# Design review: a nanobody against a bacterial thioesterase family protein

The nanobody covered a largely helical surface of its target, a bacterial thioesterase family protein. The site comprised an acidic helix face, a neighbouring patch of aliphatic and aromatic side chains, and polar loops. All structures and binding outcomes described here came from prediction, and none was measured.

Target sequence: MNRIEAIKNNPSIDVETVIELIDTLYDYHPVDFKNGEVSNAAGTNDITCKLFAFAKLNDFTQEQTLACFGHYYQDVLNTPDADDHQNIRNFMQHSWGGVSFSGTALTEK

Starting nanobody: EVQLVESGGGLVQAGGSLRLSCAASGSISNSFRMRWYRQAPGKQRELVASIFRNGRTNYVDSVKGRFTISRDNAENTLYLQMNSLKPEDTAVYYCWDLRDIDTSTGYWGQGTQVTVSS

Here is the predicted structure of the unmutated complex.
């Protein structure tokens, strides 16, 4: 079974496991990326950059991508008035249509 | 703000052992990733070992089998057990802590000197 497909089908995955897999399969190159109203300069939010790039490259849905954030996503759902985790909050609202990268963040090893 | 204080360094003969500690001023239970780095004189700081919140670890090849990273969340302390030390392990060792996934900027300790004599 493909490890990527296993992640897609696991709504209880933790972000650490996803990042460990990404670092195993890909070389990472920091790039600027936008997500709804959030502009992320290259190198300032590498975990989110890796996760969105990985999810986009492998055709994850919005829900599958949000699940990869694990308890961080649950924390956002439980704190609708907070201003932390703006990339999660913006992706909930704007989905893939709000995401753009300035270049290629992940290349296969 | 998080303060990290390394201890346990010193002078040791080749083949010996040291245990480094990194005491955090706050809880490390939710730290996404903690690491040990080292910097020898005239060289760039390099990664030695990494541990994720879920317990997964990684090591640079030159220390695999000799060094063990671990964390004690109850004591808010990161450890590096260093065995079979070699002169090339001589460096200042730094603790590093990435507290959350919203940033790439982790907190650094001030470092502890390890000197391995032949």
């Amino acid at each position: 079974m493909n490890r990527i497909e296993a992640i897609k089908n696991n709504p209880s995955i933790d972000v650490e496991t996803v990042i460990e897999l990404i670092d195993t399969l890909y070389d990472y190159h920091p790039v600027d990326f936008k997500n709804g109203e959030v502009s992320n300069a290259a190198g300032t939010n590498d975990i989110t950059c890796k996760l969105f790039a990985f999810a986009k490259l492998n055709d994850f849905t919005q829900e599958q991508t949000l699940a990869c954030f694990g308890h961080y996503y649950q924390d956002v759902l439980n704190t609708p008035d907070a201003d932390d985790h703006q990339n999660i909050r913006n992706f909930m609202q704007h989905s893939w249509g709000g995401v753009s990268f300035s270049g290629t963040a992940l290349t296969e090893k | 703000e998080v303060q990290l204080v390394e201890s346990g360094g010193g002078l040791v003969q080749a083949g010996g052992s040291l245990r480094l500690s990194c005491a955090a001023s706050g809880s490390i239970s939710n730290s996404f990733r903690m690491r040990w780095y080292r910097q020898a004189p005239g060289k760039q700081r390099e990664l030695v070992a990494s541990i994720f919140r879920n317990g997964r670890t990684n090591y640079v090849d030159s220390v695999k089998g000799r060094f063990t990273i671990s964390r004690d969340n109850a004591e808010n302390t990161l450890y590096l057990q260093m065995n079979s030390l070699k002169p090339e392990d001589t460096a200042v060792y730094y603790c590093w802590d990435l507290r959350d996934i919203d940033t790439s900027t982790g907190y650094w300790g001030q470092g502890t000197q390890v000197t391995v004599s032949s």

Numbering is sequential along each chain and follows no antibody scheme. Initially, binder Phe32 in CDR1 lay against target Val15, Glu16, Ile19 and Ile47. CDR2 faced target Glu16, Glu20 and His71. In CDR3, Ile101 met target Ile47, Phe69 and Tyr72, while binder Asp102 and Ser104 hydrogen-bonded to the loops. Each variant was built on and compared with the baseline, the best design up to that point.

## Thr103Ser

Thr103Ser in CDR3 was predicted to diminish binding. Threonine had only grazed target Thr44 and Asn45, yet without its methyl group the nanobody could not be placed reliably. Such light contacts did not explain the result, and the starting design remained the baseline.

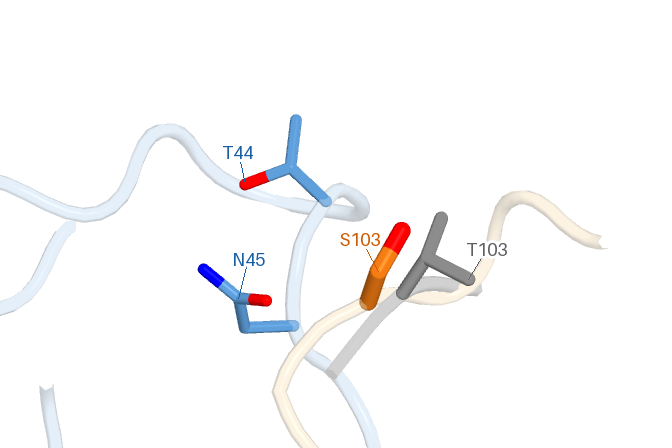
Thr103Ser beside target Thr44 and Asn45, with the old side chain gray, the new one orange and target residues blue. Dashes in these pictures mark polar contacts in a single prediction; the discussion ignores those that don't recur across predictions.

## Arg56Ile

With Arg56Ile in CDR2, the nanobody was predicted to bind far more tightly. Arginine had rested against target Glu20 without forming a salt bridge. Isoleucine kept that contact, and binder Asn54 gained a hydrogen bond to target Thr17. A compact, less flexible side chain may have covered the glutamate's carbon stem at lower cost. This variant became the baseline.

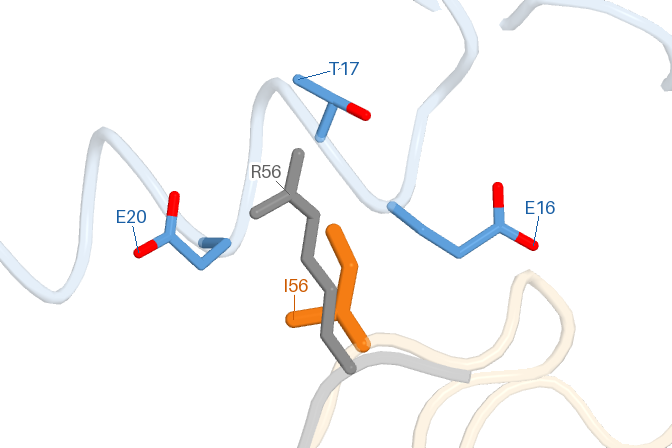
Arg56Ile with target Glu16, Thr17 and Glu20.

## Arg33Leu

The CDR1 mutation Arg33Leu was predicted to be damaging. Arginine had formed a salt bridge with target Asp23, despite lying near the like-charged Lys50, whereas leucine found no lasting partner. Among other shifts, binder Arg53 gained a salt bridge to target Glu16, but binder Asn54 lost its bond to Thr17. The Asp23 pairing probably outweighed the nearby repulsion, and Arg33 stayed.

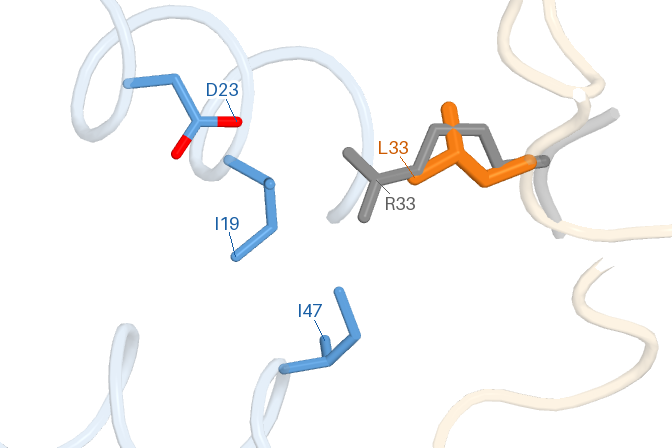
Arg33Leu with target Ile19, Asp23 and Ile47.

## Asp100Ser

Asp100Ser in CDR3 was predicted to boost binding and was carried forward. Both side chains only brushed target Tyr72 and His85, so the contacts offered no explanation. One possibility is that it helped to shed an unpaired negative charge when approaching an acidic surface.

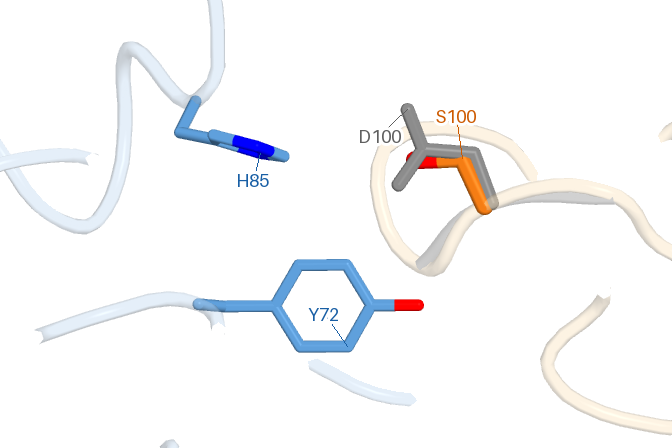
Asp100Ser near target Tyr72 and His85.

## Asp102Glu

Asp102Glu was predicted to be tolerated, leaving binding essentially unchanged. The longer CDR3 acid still lay against target His85 and kept the backbone-mediated hydrogen bonds with Asn45 and His85, but lost the bond to the histidine side chain. The extra reach brought no evident benefit, so the baseline kept aspartate.

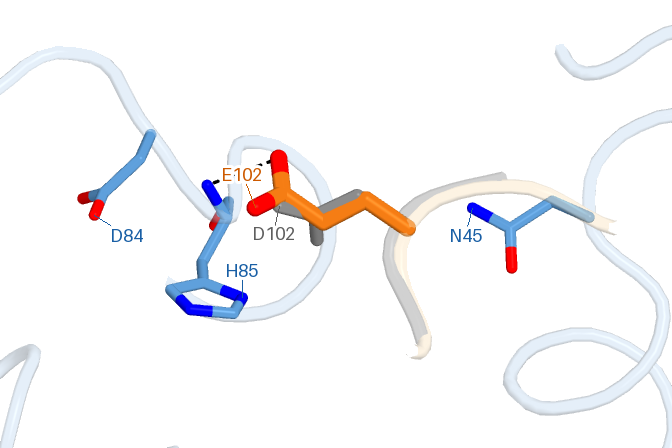
Asp102Glu with target Asn45, Asp84 and His85.

## Phe52Tyr/Asp102Glu/Thr103Ser

Together, Phe52Tyr/Asp102Glu/Thr103Ser were predicted to be advantageous. In CDR2, Tyr52 stayed against target Glu16 and Glu20 but left Ile19. Binder Glu102 held the target's His85 side chain while giving up the backbone-mediated bonds, and Ser103 skimmed target Thr44 as threonine had. Elsewhere, binder Arg53 gained a salt bridge to Glu16, and Ile101 gained contact with target Val15 and a backbone hydrogen bond to Tyr72. Binder Ser104 lost its bonds to the target backbone from Gly43 to Asn45.

Closer engagement of the helices may have repaid the lost loop bonds. No single mutation could be credited, although the result suggested that the effect of Thr103Ser depended on its surroundings. All three entered the baseline.

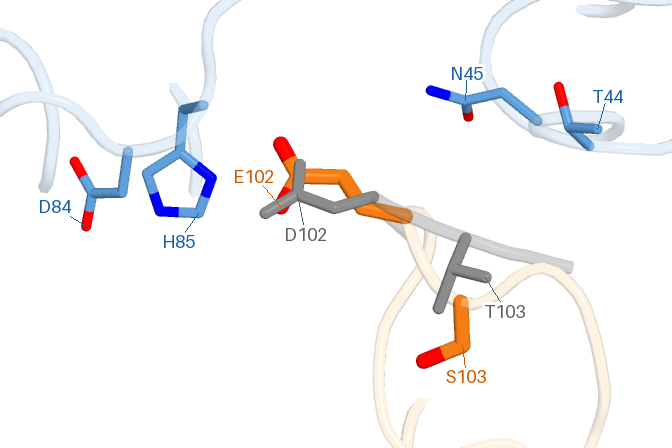
Asp102Glu and Thr103Ser with target Thr44, Asn45, Asp84 and His85.

## Ile56Thr/Ile101Gln/Ser104Tyr

The Ile56Thr/Ile101Gln/Ser104Tyr variant was predicted to bind far more weakly, and it gave no dependable binding arrangement. In the baseline, Ile56 had touched target Glu20, Ile101 the hydrophobic patch, and Ser104 target Thr44. Polar replacements for the isoleucines or added bulk beside the loop could each have been responsible. None was kept.

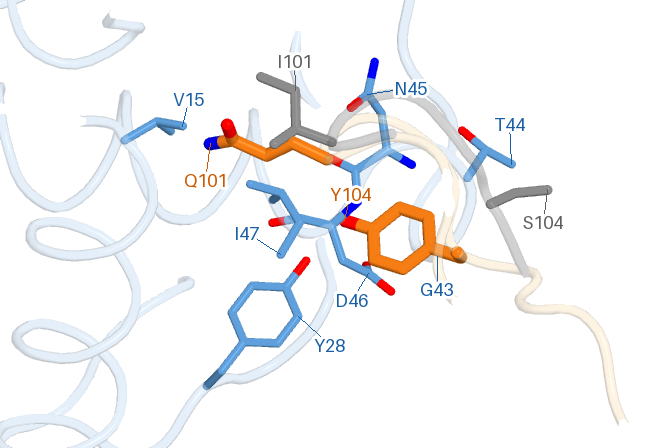
Ile101Gln and Ser104Tyr laid onto the earlier design's pose, near target Val15, Thr44, Asn45 and Ile47.

## Tyr52Asn/Asn54His/Leu98Val

Tyr52Asn/Asn54His/Leu98Val was predicted to diminish binding sharply and was dropped. Binder Tyr52 had covered target Glu16 and Glu20, Asn54 had hydrogen-bonded to target Asp14 and Thr17, and Leu98 had just reached target Ile47. The new complex was too uncertain to interpret. Disruption of CDR2 was a plausible cause, but the mutations could not be separated.

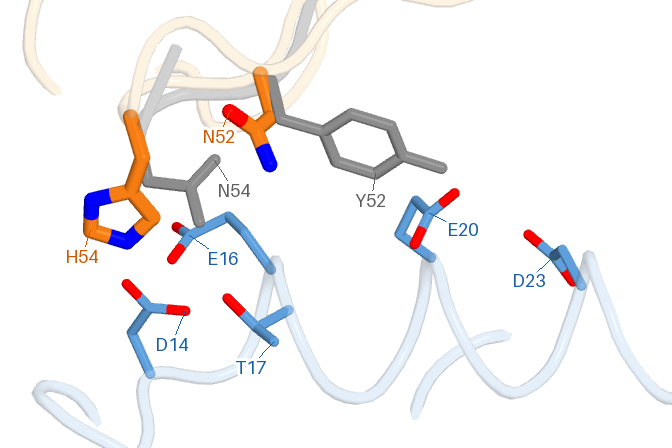
Tyr52Asn and Asn54His laid onto the earlier design's pose, near target Asp14, Glu16, Thr17 and Glu20.

## Ile101Phe

Ile101Phe was predicted to be severely damaging. The ring still met target Ile47, Phe69 and Tyr72, but the Val15 contact and the backbone hydrogen bond to Tyr72 disappeared. Binder Arg33 also lost its salt bridge, and gains such as a bond from binder Asn58 to target Glu20 did not compensate. The larger side chain appeared to shift how the nanobody sat, and isoleucine was retained.

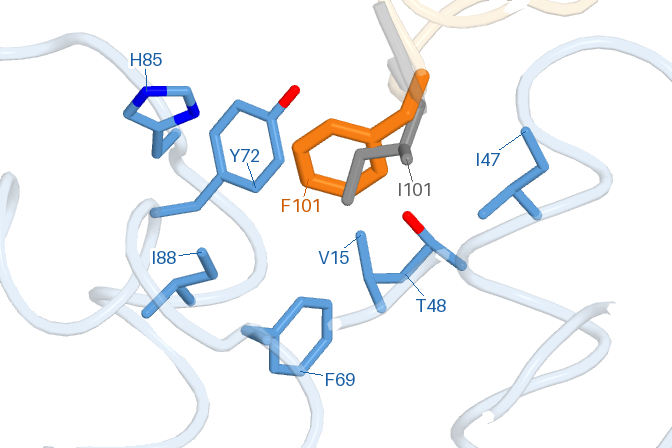
Ile101Phe among target Val15, Ile47, Phe69 and Tyr72.

## Leu98Gly

A nanobody carrying Leu98Gly was predicted to bind much more weakly. Leucine had made only marginal contact with target Ile47, and glycine made none that persisted. However, binder Ile101 lost its Val15 contact and its bond to Tyr72, while Glu102 and Ser104 picked up bonds to the target's loop backbone. Leu98 may therefore have supported the shape of CDR3, which flexible glycine could not. The baseline stood.

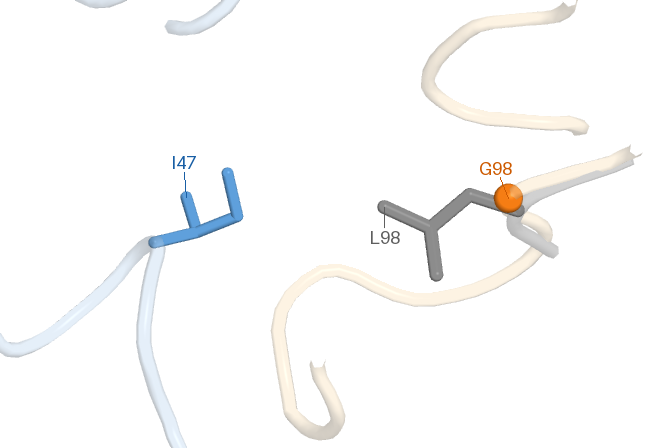
Leu98Gly beside target Ile47.

## Ile101Tyr

Ile101Tyr was predicted to diminish binding. Tyrosine reached target Ile47, Phe69 and Tyr72 and hydrogen-bonded to His85, but lacked isoleucine's Val15 contact and backbone bond to Tyr72. Binder Glu102 lost its hold on His85, while Ser104 regained loop hydrogen bonds. The new polar contacts may have softened the cost of an aromatic ring here, but the mutation was not adopted.

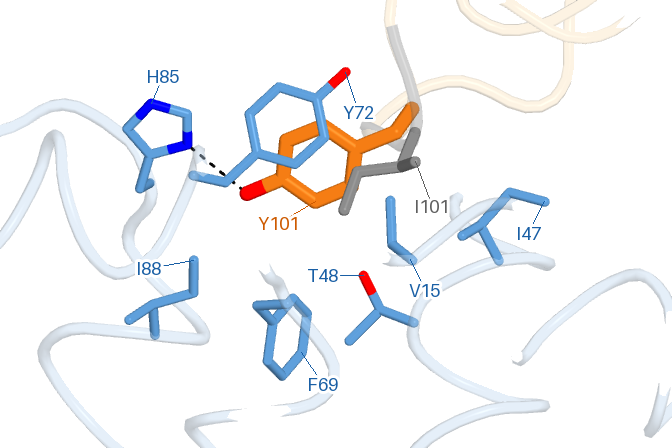
Ile101Tyr with target Val15, Ile47, Phe69, Tyr72 and His85.

## Arg53Leu

In CDR2, Arg53Leu was predicted to be highly damaging. Arginine had lain along target Glu16 and His71 and paired with the glutamate's charge, whereas leucine only glanced off these residues and Tyr72. Neighbouring binder Asn54 lost its bond to target Thr17. New hydrogen bonds from binder Tyr52 and Asn58 to target Glu20 apparently could not replace these interactions, so arginine stayed.

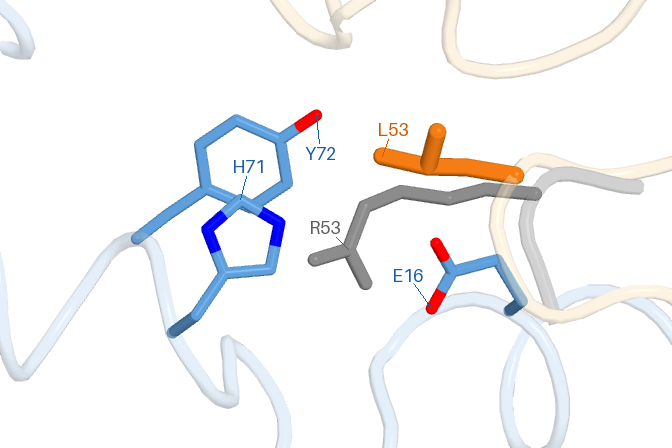
Arg53Leu with target Glu16, His71 and Tyr72.

## Arg53Thr

The Arg53Thr variant was predicted to bind far more weakly and was set aside. Threonine kept only a faint contact with target Glu16, losing the salt bridge and His71. Binder Asn54 again lost its Thr17 bond, and Ile101 parted from target Phe69. With a polar replacement faring as poorly as a nonpolar one, the position seemed to need arginine's reach and charge.

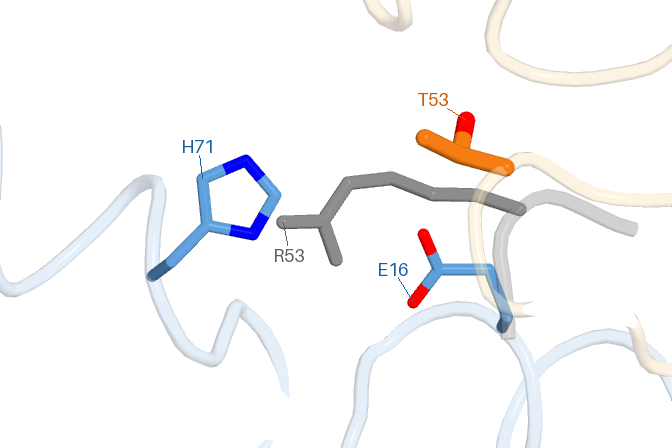
Arg53Thr with target Glu16 and His71.

## Asn54Gln/Ile101Val/Ser104Asp

Combining Asn54Gln/Ile101Val/Ser104Asp was predicted to diminish binding greatly, and no trustworthy complex emerged. The mutations lengthened the amide that had bonded to target Asp14 and Thr17, shortened the side chain on the hydrophobic patch, and put an acid beside target Thr44. This variant alone could not apportion the loss, and the baseline was unchanged.

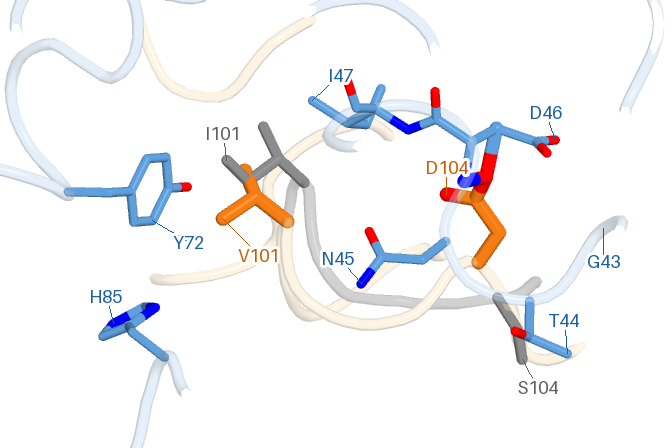
Ile101Val and Ser104Asp with target Thr44, Asp46, Ile47, Tyr72 and His85.

## Ile101Val

On its own, Ile101Val was predicted to be severely damaging, leaving the nanobody without a well-defined placement. Isoleucine had spanned target Val15, Ile47, Phe69 and Tyr72, and valine, one carbon smaller, probably underfilled that space. This mutation could have sufficed to explain the preceding variant's loss. It was discarded.

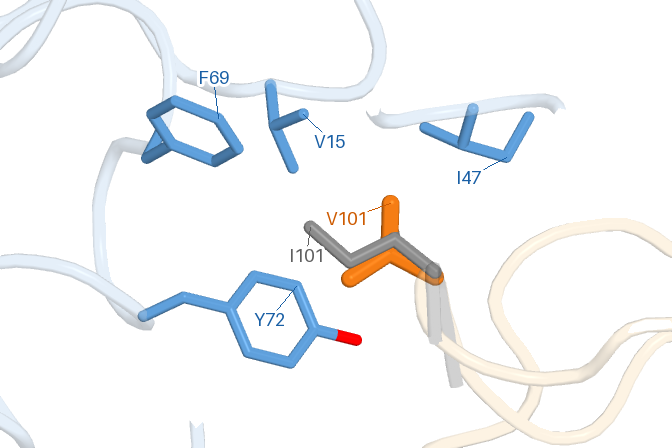
Ile101Val among target Val15, Ile47, Phe69 and Tyr72.

## Tyr52Arg/Ile56Pro/Ser103Ile

With Tyr52Arg/Ile56Pro/Ser103Ile, the nanobody was predicted to bind much more weakly. Binder Tyr52 and Ile56 had both leaned on target Glu20, while Ser103 had hardly engaged Thr44. The variant's position was unresolved, so loss of the ring, backbone strain from proline and added bulk in CDR3 all remained possible causes. Nothing was carried forward.

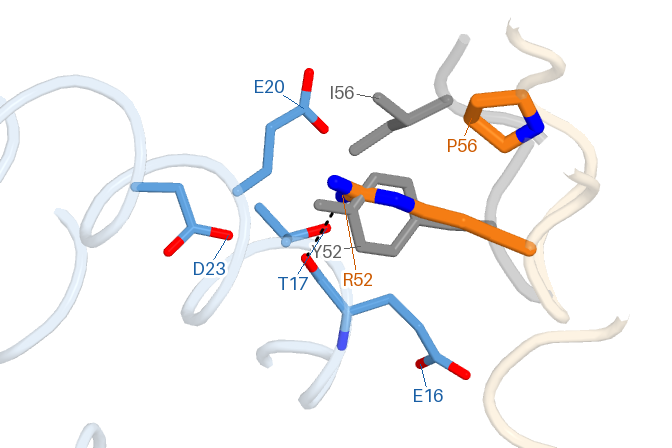
Tyr52Arg and Ile56Pro with target Glu16, Thr17, Glu20 and Asp23.

## Tyr52Ala/Arg53Lys/Leu98Arg

Tyr52Ala/Arg53Lys/Leu98Arg was predicted to be strongly damaging and yielded no credible complex. It removed the ring over target Glu16 and Glu20, altered the salt-bridge partner of Glu16, and introduced a charge near target Ile47. Whether lysine alone could serve at binder position 53 remained open. The baseline was retained.

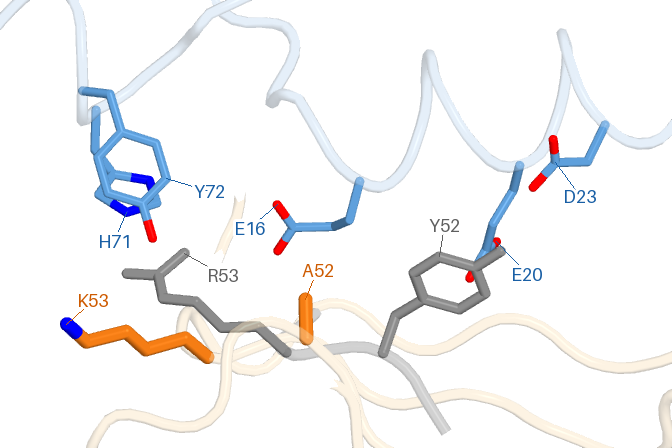
Tyr52Ala and Arg53Lys with target Glu16, Glu20, Asp23 and His71.

## The resulting design: Phe52Tyr/Arg56Ile/Asp100Ser/Asp102Glu/Thr103Ser

The best design carried these five mutations. It was predicted to bind far more tightly than the starting nanobody, and its interface was modelled with confidence.

Final nanobody: EVQLVESGGGLVQAGGSLRLSCAASGSISNSFRMRWYRQAPGKQRELVASIYRNGITNYVDSVKGRFTISRDNAENTLYLQMNSLKPEDTAVYYCWDLRSIESSTGYWGQGTQVTVSS

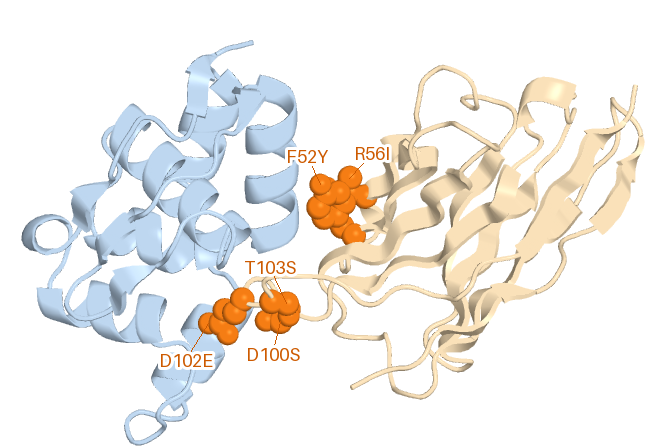
The whole final complex, with the target pale blue, the binder pale orange and side chains that differ from the start as orange spheres.

## What this target wants from a binder

The predictions favored a closely fitted aliphatic side chain on the target patch of Val15, Ile47, Phe69 and Tyr72. Isoleucine at binder position 101 outperformed both valine and the aromatic rings tried, with Leu98 probably supporting it. Binder Phe32 shared this patch but was never varied.

Along the acidic helix, they favored arginines that formed salt bridges: binder Arg53 with target Glu16, and Arg33 with Asp23. Positive charge alone was not enough, since isoleucine did far better than arginine at position 56. An aromatic residue at 52 and a hydrogen-bonding Asn54 completed this face, although neither position was changed alone. Toward the loops, serine was preferred to aspartate at binder position 100, and either acid at 102 served against target His85.

The changes to avoid, by these predictions, were resizing Ile101, replacing either salt-bridging arginine with a neutral residue, and putting glycine at 98. Lightly contacting CDR3 positions also called for care, because mutations there altered predicted binding more than their contacts suggested.